The target is human group IIE secretory phospholipase A2.

Target sequence: NLVQFGVMIEKMTGKSALQYNDYGCYCGIGGSHWPVDQTDWCCHAHDCCYGRLEKLGCEPKLEKYLFSVSERGIFCAGRTTCQRLTCECDKRAALCFRRNLGTYNRKYAHYPNKLCTGPTPPC

Starting nanobody binder, numbered sequentially along the chain: QLQLVESGGGLVQAGGSLRLSCTASGSTTNMGWFRQGPGKEREFVASINLLSDSTYYVDSVKGRFTISRDNAKNTLYLQMNSLKSEDTAVYYCAARPPDDRGNRFHWGKGTRVTVSS

The predicted pose of the binder on its target:
């Protein structure tokens, strides 16, 4: 859930998880229109990942998983398949955030949804 | 519904100190402070992850501001020392809930800090 995901984000990026809440058009509640930058694309992909898990009967927003970080990467654990799959979605997003730190822009933090425009990319 | 109540703002001379407080009405995973100066965008100031105890600061306040928490009171503090005129802003408490069943990122109403020369 948001507890584990928040810790994962902070470990991988060195930024507070609060800086990824409501970023752009997809980092937060729902999402539509064109992502504003590469960090926002990470959130679009993360939303799509959660959507696939919901179709499998998982509740990714509520799944509590375990993970560890080492020099070899992020290792996901959990008692159930849904927990482990949720961890994998979060892992991909956290690594995506790290890859895109160079273009993170604080002007997109807490971005009003009304400023989002353009077509909605499919999953 | 999570509520955040800030206090501790006021008028202070440059070089002085203030301590801001924010009390949360429910469970949170991260709490922090943002600020908005006159004619500026809201910017991140400091935060603490309540699970890991990791703290984060924007570069401009490192060494001057200290974030801390009293878990028993569910209260977040920001100790602001060596205040400068550029620290003048409305300071907003912010929090991240433990799950996201459609809950949005939560903001307090803000507390004003004015630093005079």
């Amino acid at each position: 859930n948001l507890v584990q995901f928040g810790v994962m984000i902070e470990k991988m990026t060195g930024k507070s998880a609060l800086q990824y809440n409501d970023y752009g058009c997809y980092c937060g509640i729902g999402g539509s229109h064109w992502p504003v930058d590469q960090t926002d694309w990470c959130c679009h992909a993360h939303d799509c990942c959660y959507g696939r898990l919901e179709k499998l009967g998982c509740e990714p927003k509520l799944e509590k998983y375990l993970f560890s970080v080492s020099e070899r990467g992020i290792f996901c654990a959990g008692r159930t398949t849904c927990q482990r799959l949720t961890c994998e979605c979060d892992k991909r997003a956290a690594l995506c955030f790290r890859r895109n730190l160079g273009t993170y822009n604080r002007k997109y933090a807490h971005y009003p949804n009304k400023l989002c425009t353009g077509p909605t990319p499919p999953c | 519904q999570l509520q955040l109540v800030e206090s501790g703002g006021g008028l202070v001379q440059a070089g002085g100190s203030l301590r801001l407080s924010c009390t949360a009405s429910g469970s949170t995973t991260n709490m922090g402070w943002f600020r908005q100066g006159p004619g500026k965008e809201r910017e991140f100031v400091a935060s603490i992850n309540l699970l890991s105890d990791s703290t984060y600061y924007v570069d401009s306040v490192k060494g001057r501001f200290t974030i801390s928490r009293d878990n028993a009171k569910n209260t977040l503090y920001l100790q602001m020392n060596s205040l400068k005129s550029e620290d003048t802003a409305v300071y907003y408490c912010a929090a991240r809930p433990p799950d996201d069943r459609g809950n949005r990122f939560h903001w307090g109403k803000g507390t004003r800090v004015t630093v005079s020369s």

All structures here are predictions, and the binding outcomes are computed from them rather than measured.

Step 1 mutates the binder from R to L at position 96 and F to K at position 105, after which it is predicted to bind far more tightly. L96 keeps the arginine's packing on target L18 and N21 but gives up its hydrogen bonds. K105 also lies against these residues, trading the ring's contact with target H110 for hydrogen bonds to target L18, N21 and D22 and a salt bridge to that aspartate. Lysine's hydrocarbon stem and charged tip plausibly suit a leucine ringed by polar groups, though neither mutation is tested alone. This design becomes the reference, on which further mutations are made and judged.

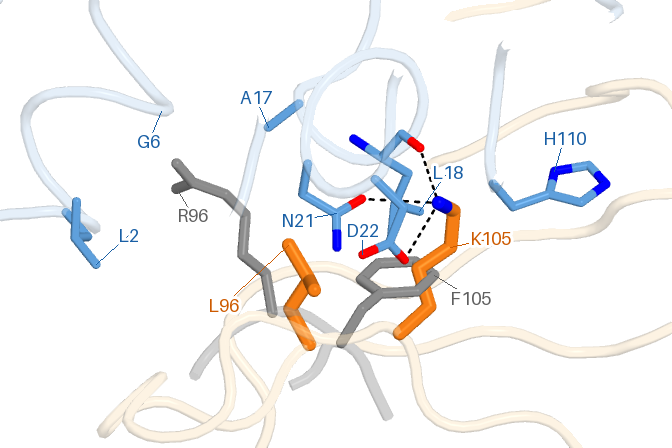
R to L at position 96 and F to K at position 105 near target L18, N21 and D22, with old side chains gray, new ones orange and target residues blue. Throughout, dashed lines are the polar contacts of just the one model drawn; the text goes by what most predictions agree on, which may be fewer bonds.

In step 2, predicted binding after Y to Q at position 56 is worse than that of the reference. The tyrosine spreads across target E10, G14, K15 and S16, whereas glutamine reaches only S16. Binder N49 also loses its hydrogen bond to target E10. This stretch appears to need broader cover than glutamine gives, and Y56 stays.

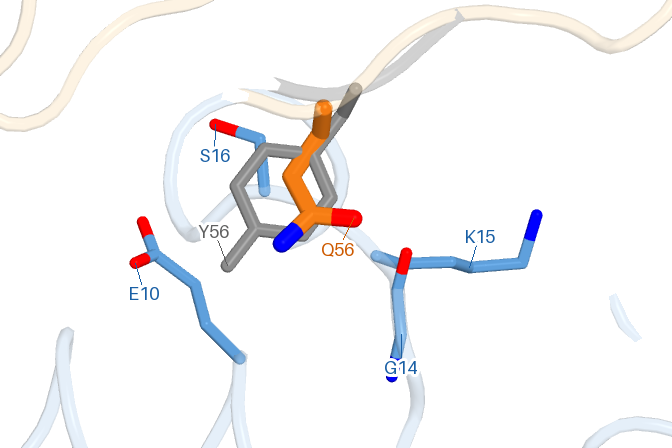
Y to Q at position 56, with target E10, G14, K15 and S16.

Once step 3 changes T to F at position 29, binding is expected to increase. Threonine touches only target V3, while phenylalanine covers target L2 as well. Burying more of this hydrophobic patch probably explains the gain, which comes even though binder K105 loses its salt bridge. F29 joins the reference.

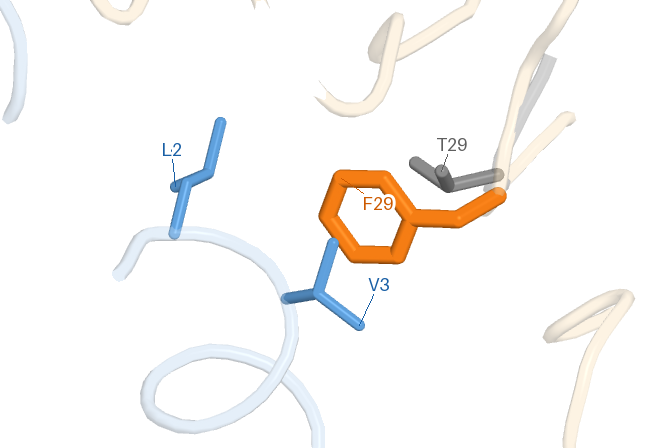
T to F at position 29, with target L2 and V3.

Step 4 pairs N to G at position 103 with R to K at position 104, and the modelled grip neither tightens nor loosens. Glycine loses the asparagine's contacts with target G28 and I29 but keeps the backbone hydrogen bond to target N21, which needs no side chain. Lysine leaves target D22 and stays on I29. Neither mutation is kept.

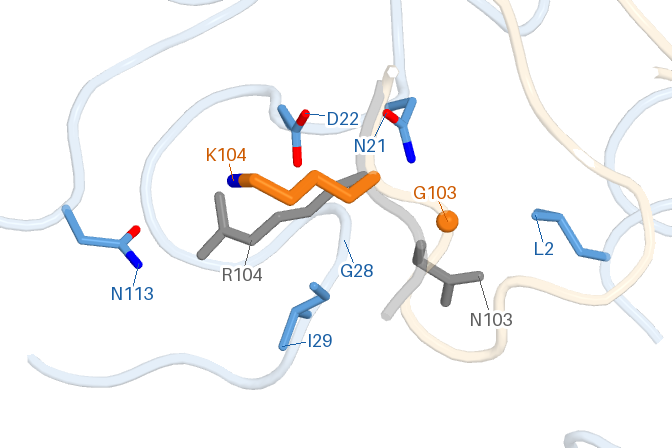
N to G at position 103 and R to K at position 104, with target N21, D22, G28 and I29.

Step 5 brings Y to W at position 56 and R to F at position 104. Predicted affinity: much worse. Tryptophan still covers target E10, K15 and S16 and hydrogen bonds to the target G14 backbone. F104 finds no stable partner where arginine lay on target D22 and I29, and neighboring binder N103 loses its hydrogen bonds. A disturbed loop is a plausible cause, but either mutation could be responsible, and both are dropped.

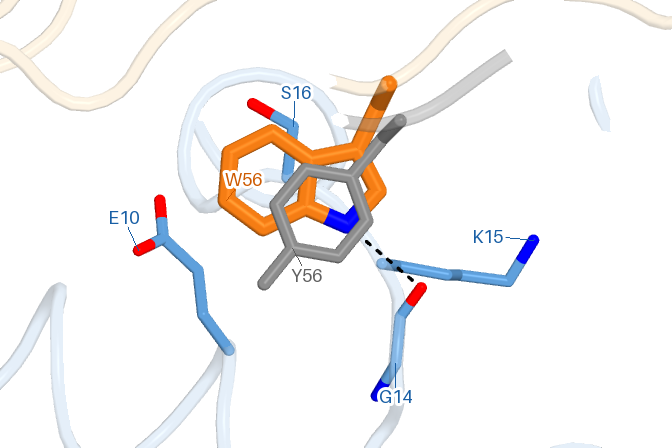
Y to W at position 56, with target E10, G14, K15 and S16.

After step 6, L to Q at position 96 and G to T at position 102, the binder is expected to bind as before. Glutamine holds target L18 but lets go of A17 and N21, while threonine settles on target I29, which glycine only grazed. The changes may be minor or may cancel. The reference stands.

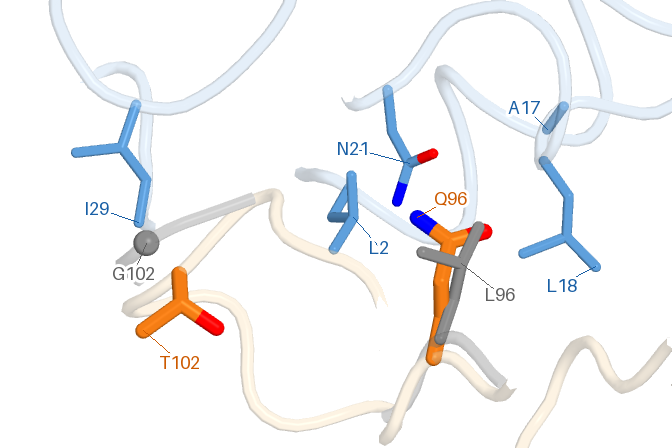
L to Q at position 96 and G to T at position 102, with target A17, L18, N21 and I29.

In step 7, computed binding after R to S at position 101 is on par with the reference. The arginine rests on target L62 and serine has no lasting contact, suggesting that this interaction adds little. The mutation is not carried forward.

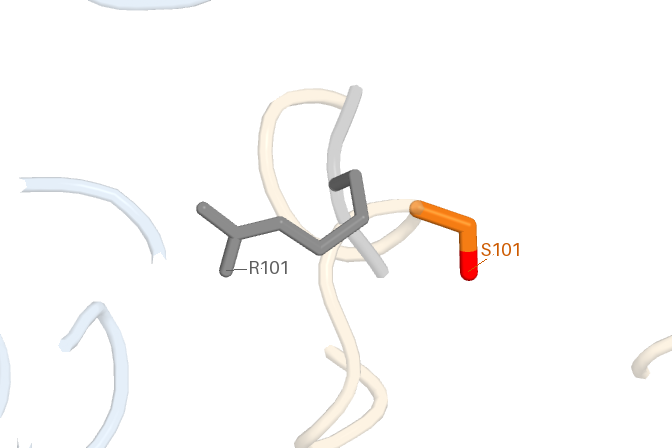
R to S at position 101, with the old binder laid onto the new pose and no target residue close enough to draw.

Once step 8 changes P to F at position 98 and K to Y at position 105, binding is expected to fall sharply. No reliable pose emerges, so the new contacts cannot be read. In the reference, P98 only brushes target V3, while K105 hydrogen bonds to the backbone of target L18, N21 and A109. Losing that network or the proline's restraint on the loop could be the cause. Both mutations are discarded.

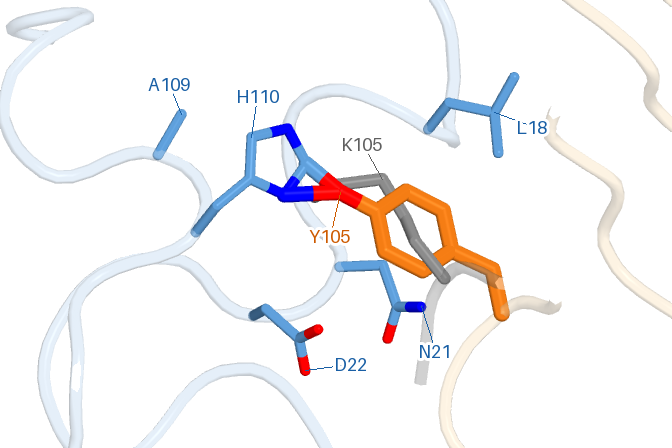
K to Y at position 105, with target L18, N21, D22, A109 and H110.

Step 9 combines L to Y at position 96 with N to K at position 103, and the predicted grip loosens. Tyrosine keeps the leucine's partners and adds target L2. Lysine bonds through its backbone to target N21 and G28, but positions 103 and 104 both lose their packing on target I29. The larger ring may displace the loop, though the effects cannot be separated. The reference is unchanged.

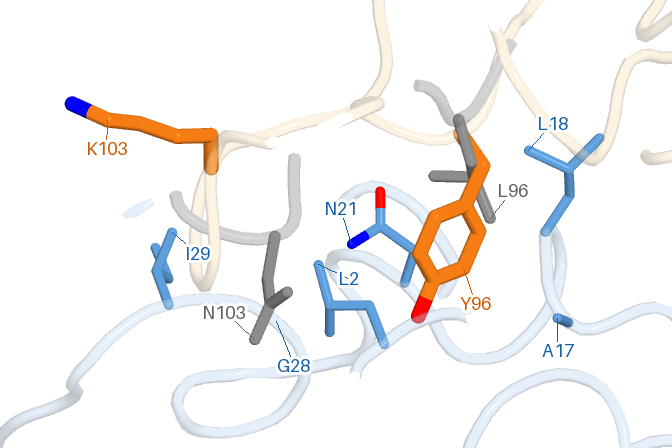
L to Y at position 96 and N to K at position 103, with target L2, L18, N21, G28 and I29.

Step 10 brings G to L at position 32 and R to W at position 101. Expected affinity: much worse. Beforehand, G32 lies just within reach of target L18 and R101 rests on target L62. Afterwards the binder cannot be placed with confidence, so contacts offer no explanation. Added bulk at either site may be at fault, and neither mutation is kept.

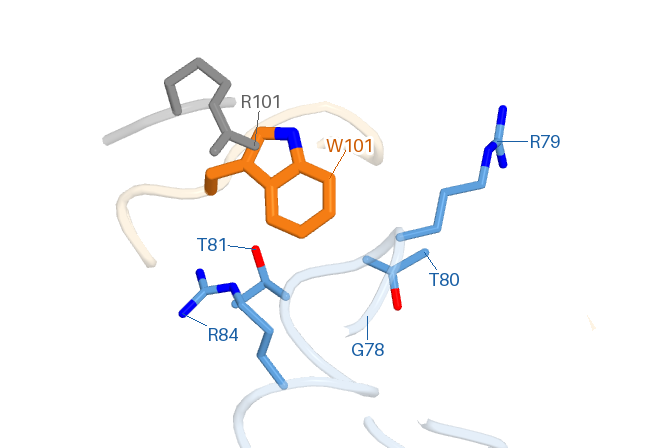
R to W at position 101, with the old binder laid onto the new pose and target G78, R79, T80, T81 and R84 drawn.

After step 11, D to Y at position 99, the binder is predicted to bind more loosely. Aspartate has no stable partner, and tyrosine merely skims target L2. Meanwhile binder F29 loses target L2 and binder N103 loses target G28, so the ring may unsettle other contacts while offering little itself. D99 stays.

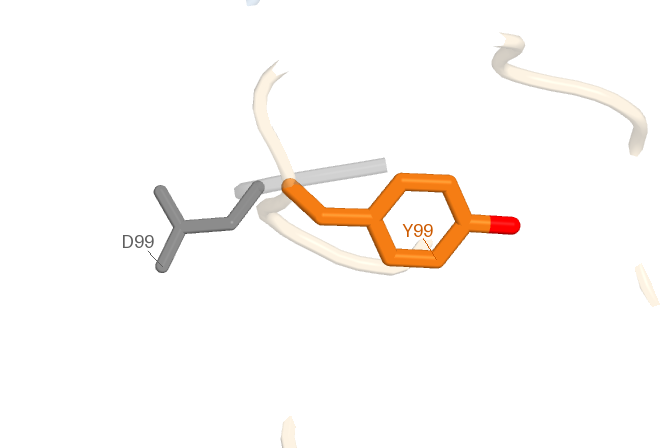
D to Y at position 99, with no target residue close enough to draw.

In step 12, predicted binding after F to A at position 29 and N to T at position 103 is worse than that of the reference. Alanine leaves target L2 and V3 uncovered by this position, and threonine retains only a faint touch on target N21 in place of the asparagine's bonds and packing. A cost from removing the ring agrees with step 3, although position 103 may contribute. Both are dropped.

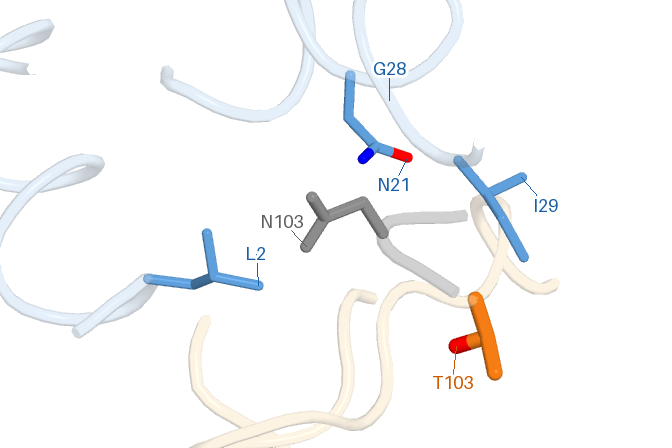
N to T at position 103, with target L2, N21, G28 and I29.

Once step 13 changes G to L at position 102, binding is expected to stay level. Leucine, like glycine, hardly reaches target I29. Salt bridges appear from binder D99 to target K64 and binder R101 to target E59, but other contacts fade, including binder L96 on target A17. G102 is retained.

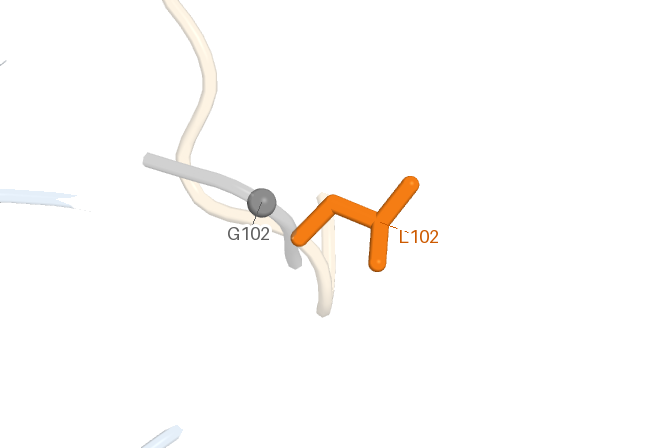
G to L at position 102, with no target residue near enough to show.

With R to N at position 104 in step 14, the modelled grip neither tightens nor loosens. Asparagine gives up target D22 yet still lies against target I29, so a positive charge seems unnecessary here. The reference keeps R104.

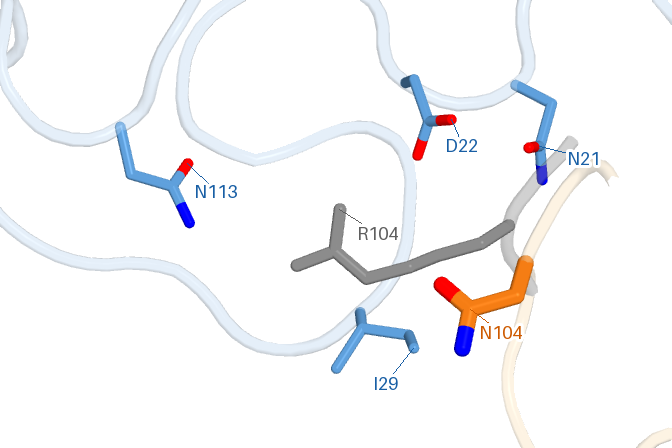
R to N at position 104, with target N21, D22, I29 and N113.

Step 15 brings N to A at position 30 and S to T at position 52. Predicted affinity: improved. Alanine gives up the asparagine's hydrogen bond to target E10, which now bonds to binder Y56 and packs against binder N49. Threonine, a methyl group larger than serine, gains a contact with hydrophobic target V7. Either the rearrangement or the added packing could supply the benefit, and both mutations enter the reference.

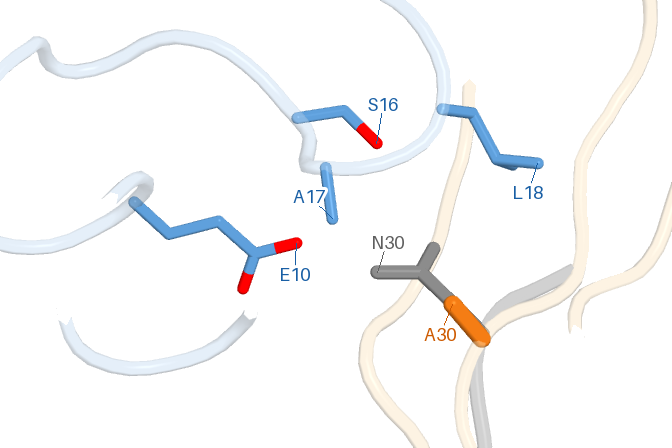
N to A at position 30, with target E10, S16, A17 and L18.

After step 16, L to H at position 96, the binder is expected to bind far more loosely. Histidine keeps target A17 and N21 but loses L18, and binder G102 and N103 lose their backbone hydrogen bonds to target N21. A rigid, polar ring apparently fits poorly where leucine meets leucine. L96 stays.

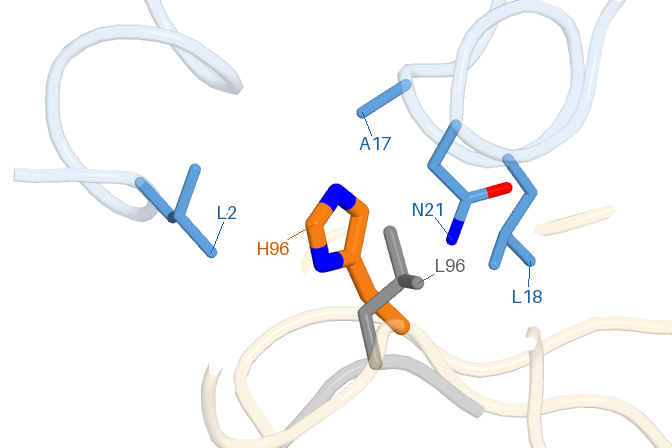
L to H at position 96, with target L2, A17, L18 and N21.

In step 17, computed binding after R to L at position 104 and K to S at position 105 is worse than that of the reference. Leucine preserves the contact with target I29. Serine hydrogen bonds to target N21 and D22 but lacks the lysine's packing and its reach to the backbone of target L18 and A109. That points to position 105 without isolating it. Neither mutation is kept.

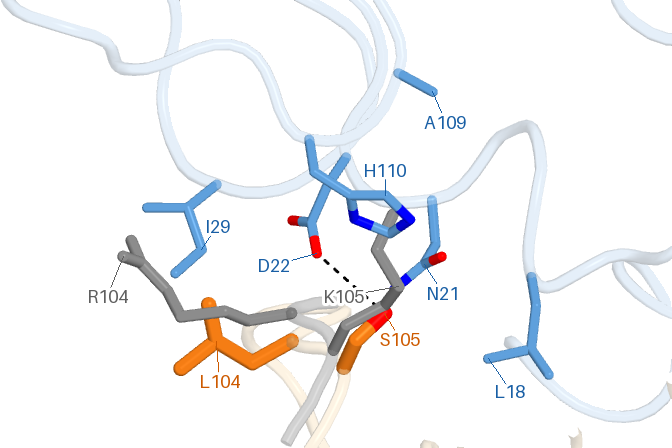
R to L at position 104 and K to S at position 105, with target L18, N21, D22, I29 and A109.

Once step 18 changes R to K at position 104, binding is expected to stay level. Arginine's packing on target I29 gives way to glancing contacts with target N21, D22 and I29, suggesting that firm packing here is dispensable. The reference stands.

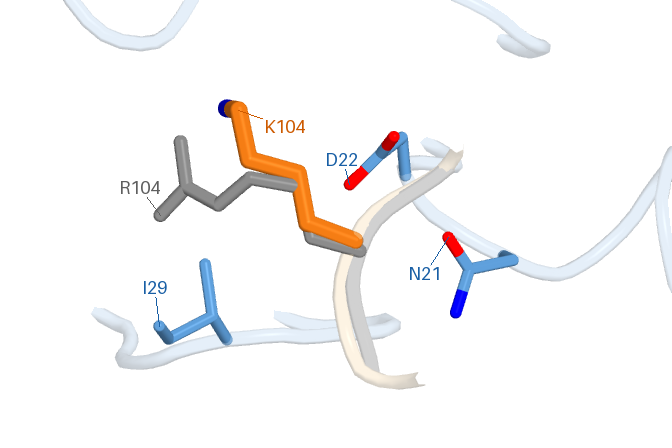
R to K at position 104, with target N21, D22 and I29.

Step 19 applies N to G at position 103 and R to K at position 104 to the current reference, and the predicted grip is unchanged. Glycine leaves target I29 but preserves the backbone bond to target N21. Lysine adds a salt bridge to target D22, while binder G102 loses its bond to target N21 and binder K105 its bond to target A109. The pair is not adopted.

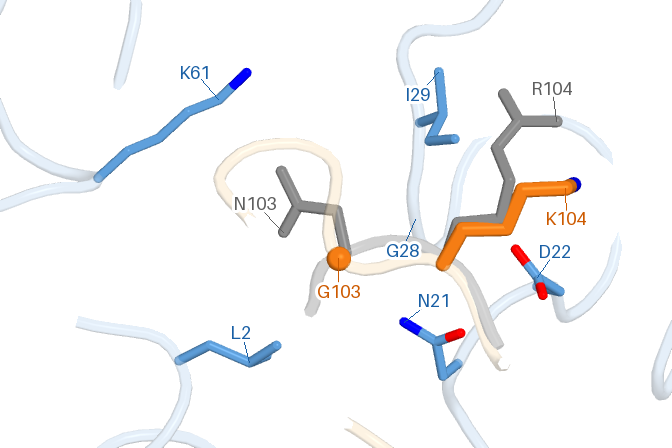
N to G at position 103 and R to K at position 104, with target N21, D22, G28, I29 and K61.

The best design overall comes from step 15 and is predicted to bind far better than the start. It carries T to F at position 29, N to A at position 30, S to T at position 52, R to L at position 96 and F to K at position 105.

Final sequence: QLQLVESGGGLVQAGGSLRLSCTASGSTFAMGWFRQGPGKEREFVASINLLTDSTYYVDSVKGRFTISRDNAKNTLYLQMNSLKSEDTAVYYCAALPPDDRGNRKHWGKGTRVTVSS

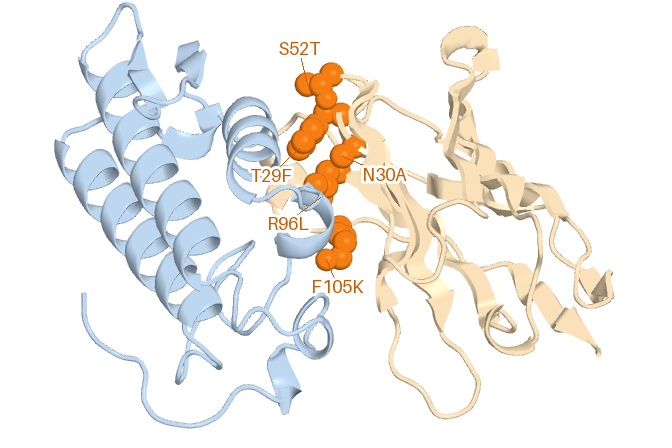
The whole final complex, with the target pale blue, the binder pale orange and the side chains that differ from the start as orange spheres.

The predictions favor a binder centered on target L18 and N21, with a medium-sized, nonaromatic side chain such as leucine at position 96 and a lysine at position 105 that both packs and reaches the target backbone. They also favor phenylalanine at position 29 over target L2 and V3, and tyrosine at position 56 across target E10 and G14 to S16. Alanine at position 30 and threonine at position 52 are favored as a pair. Binder positions 101 to 104 accept several substitutions without benefit, even when new salt bridges form.

The clearest things to avoid are histidine at position 96, glutamine at position 56 and tyrosine at position 99, each of which lowers predicted binding alone. Paired mutations argue, less firmly, against replacing binder K105, shrinking F29, or placing bulky hydrophobic residues at positions 32, 98, 101 and 104.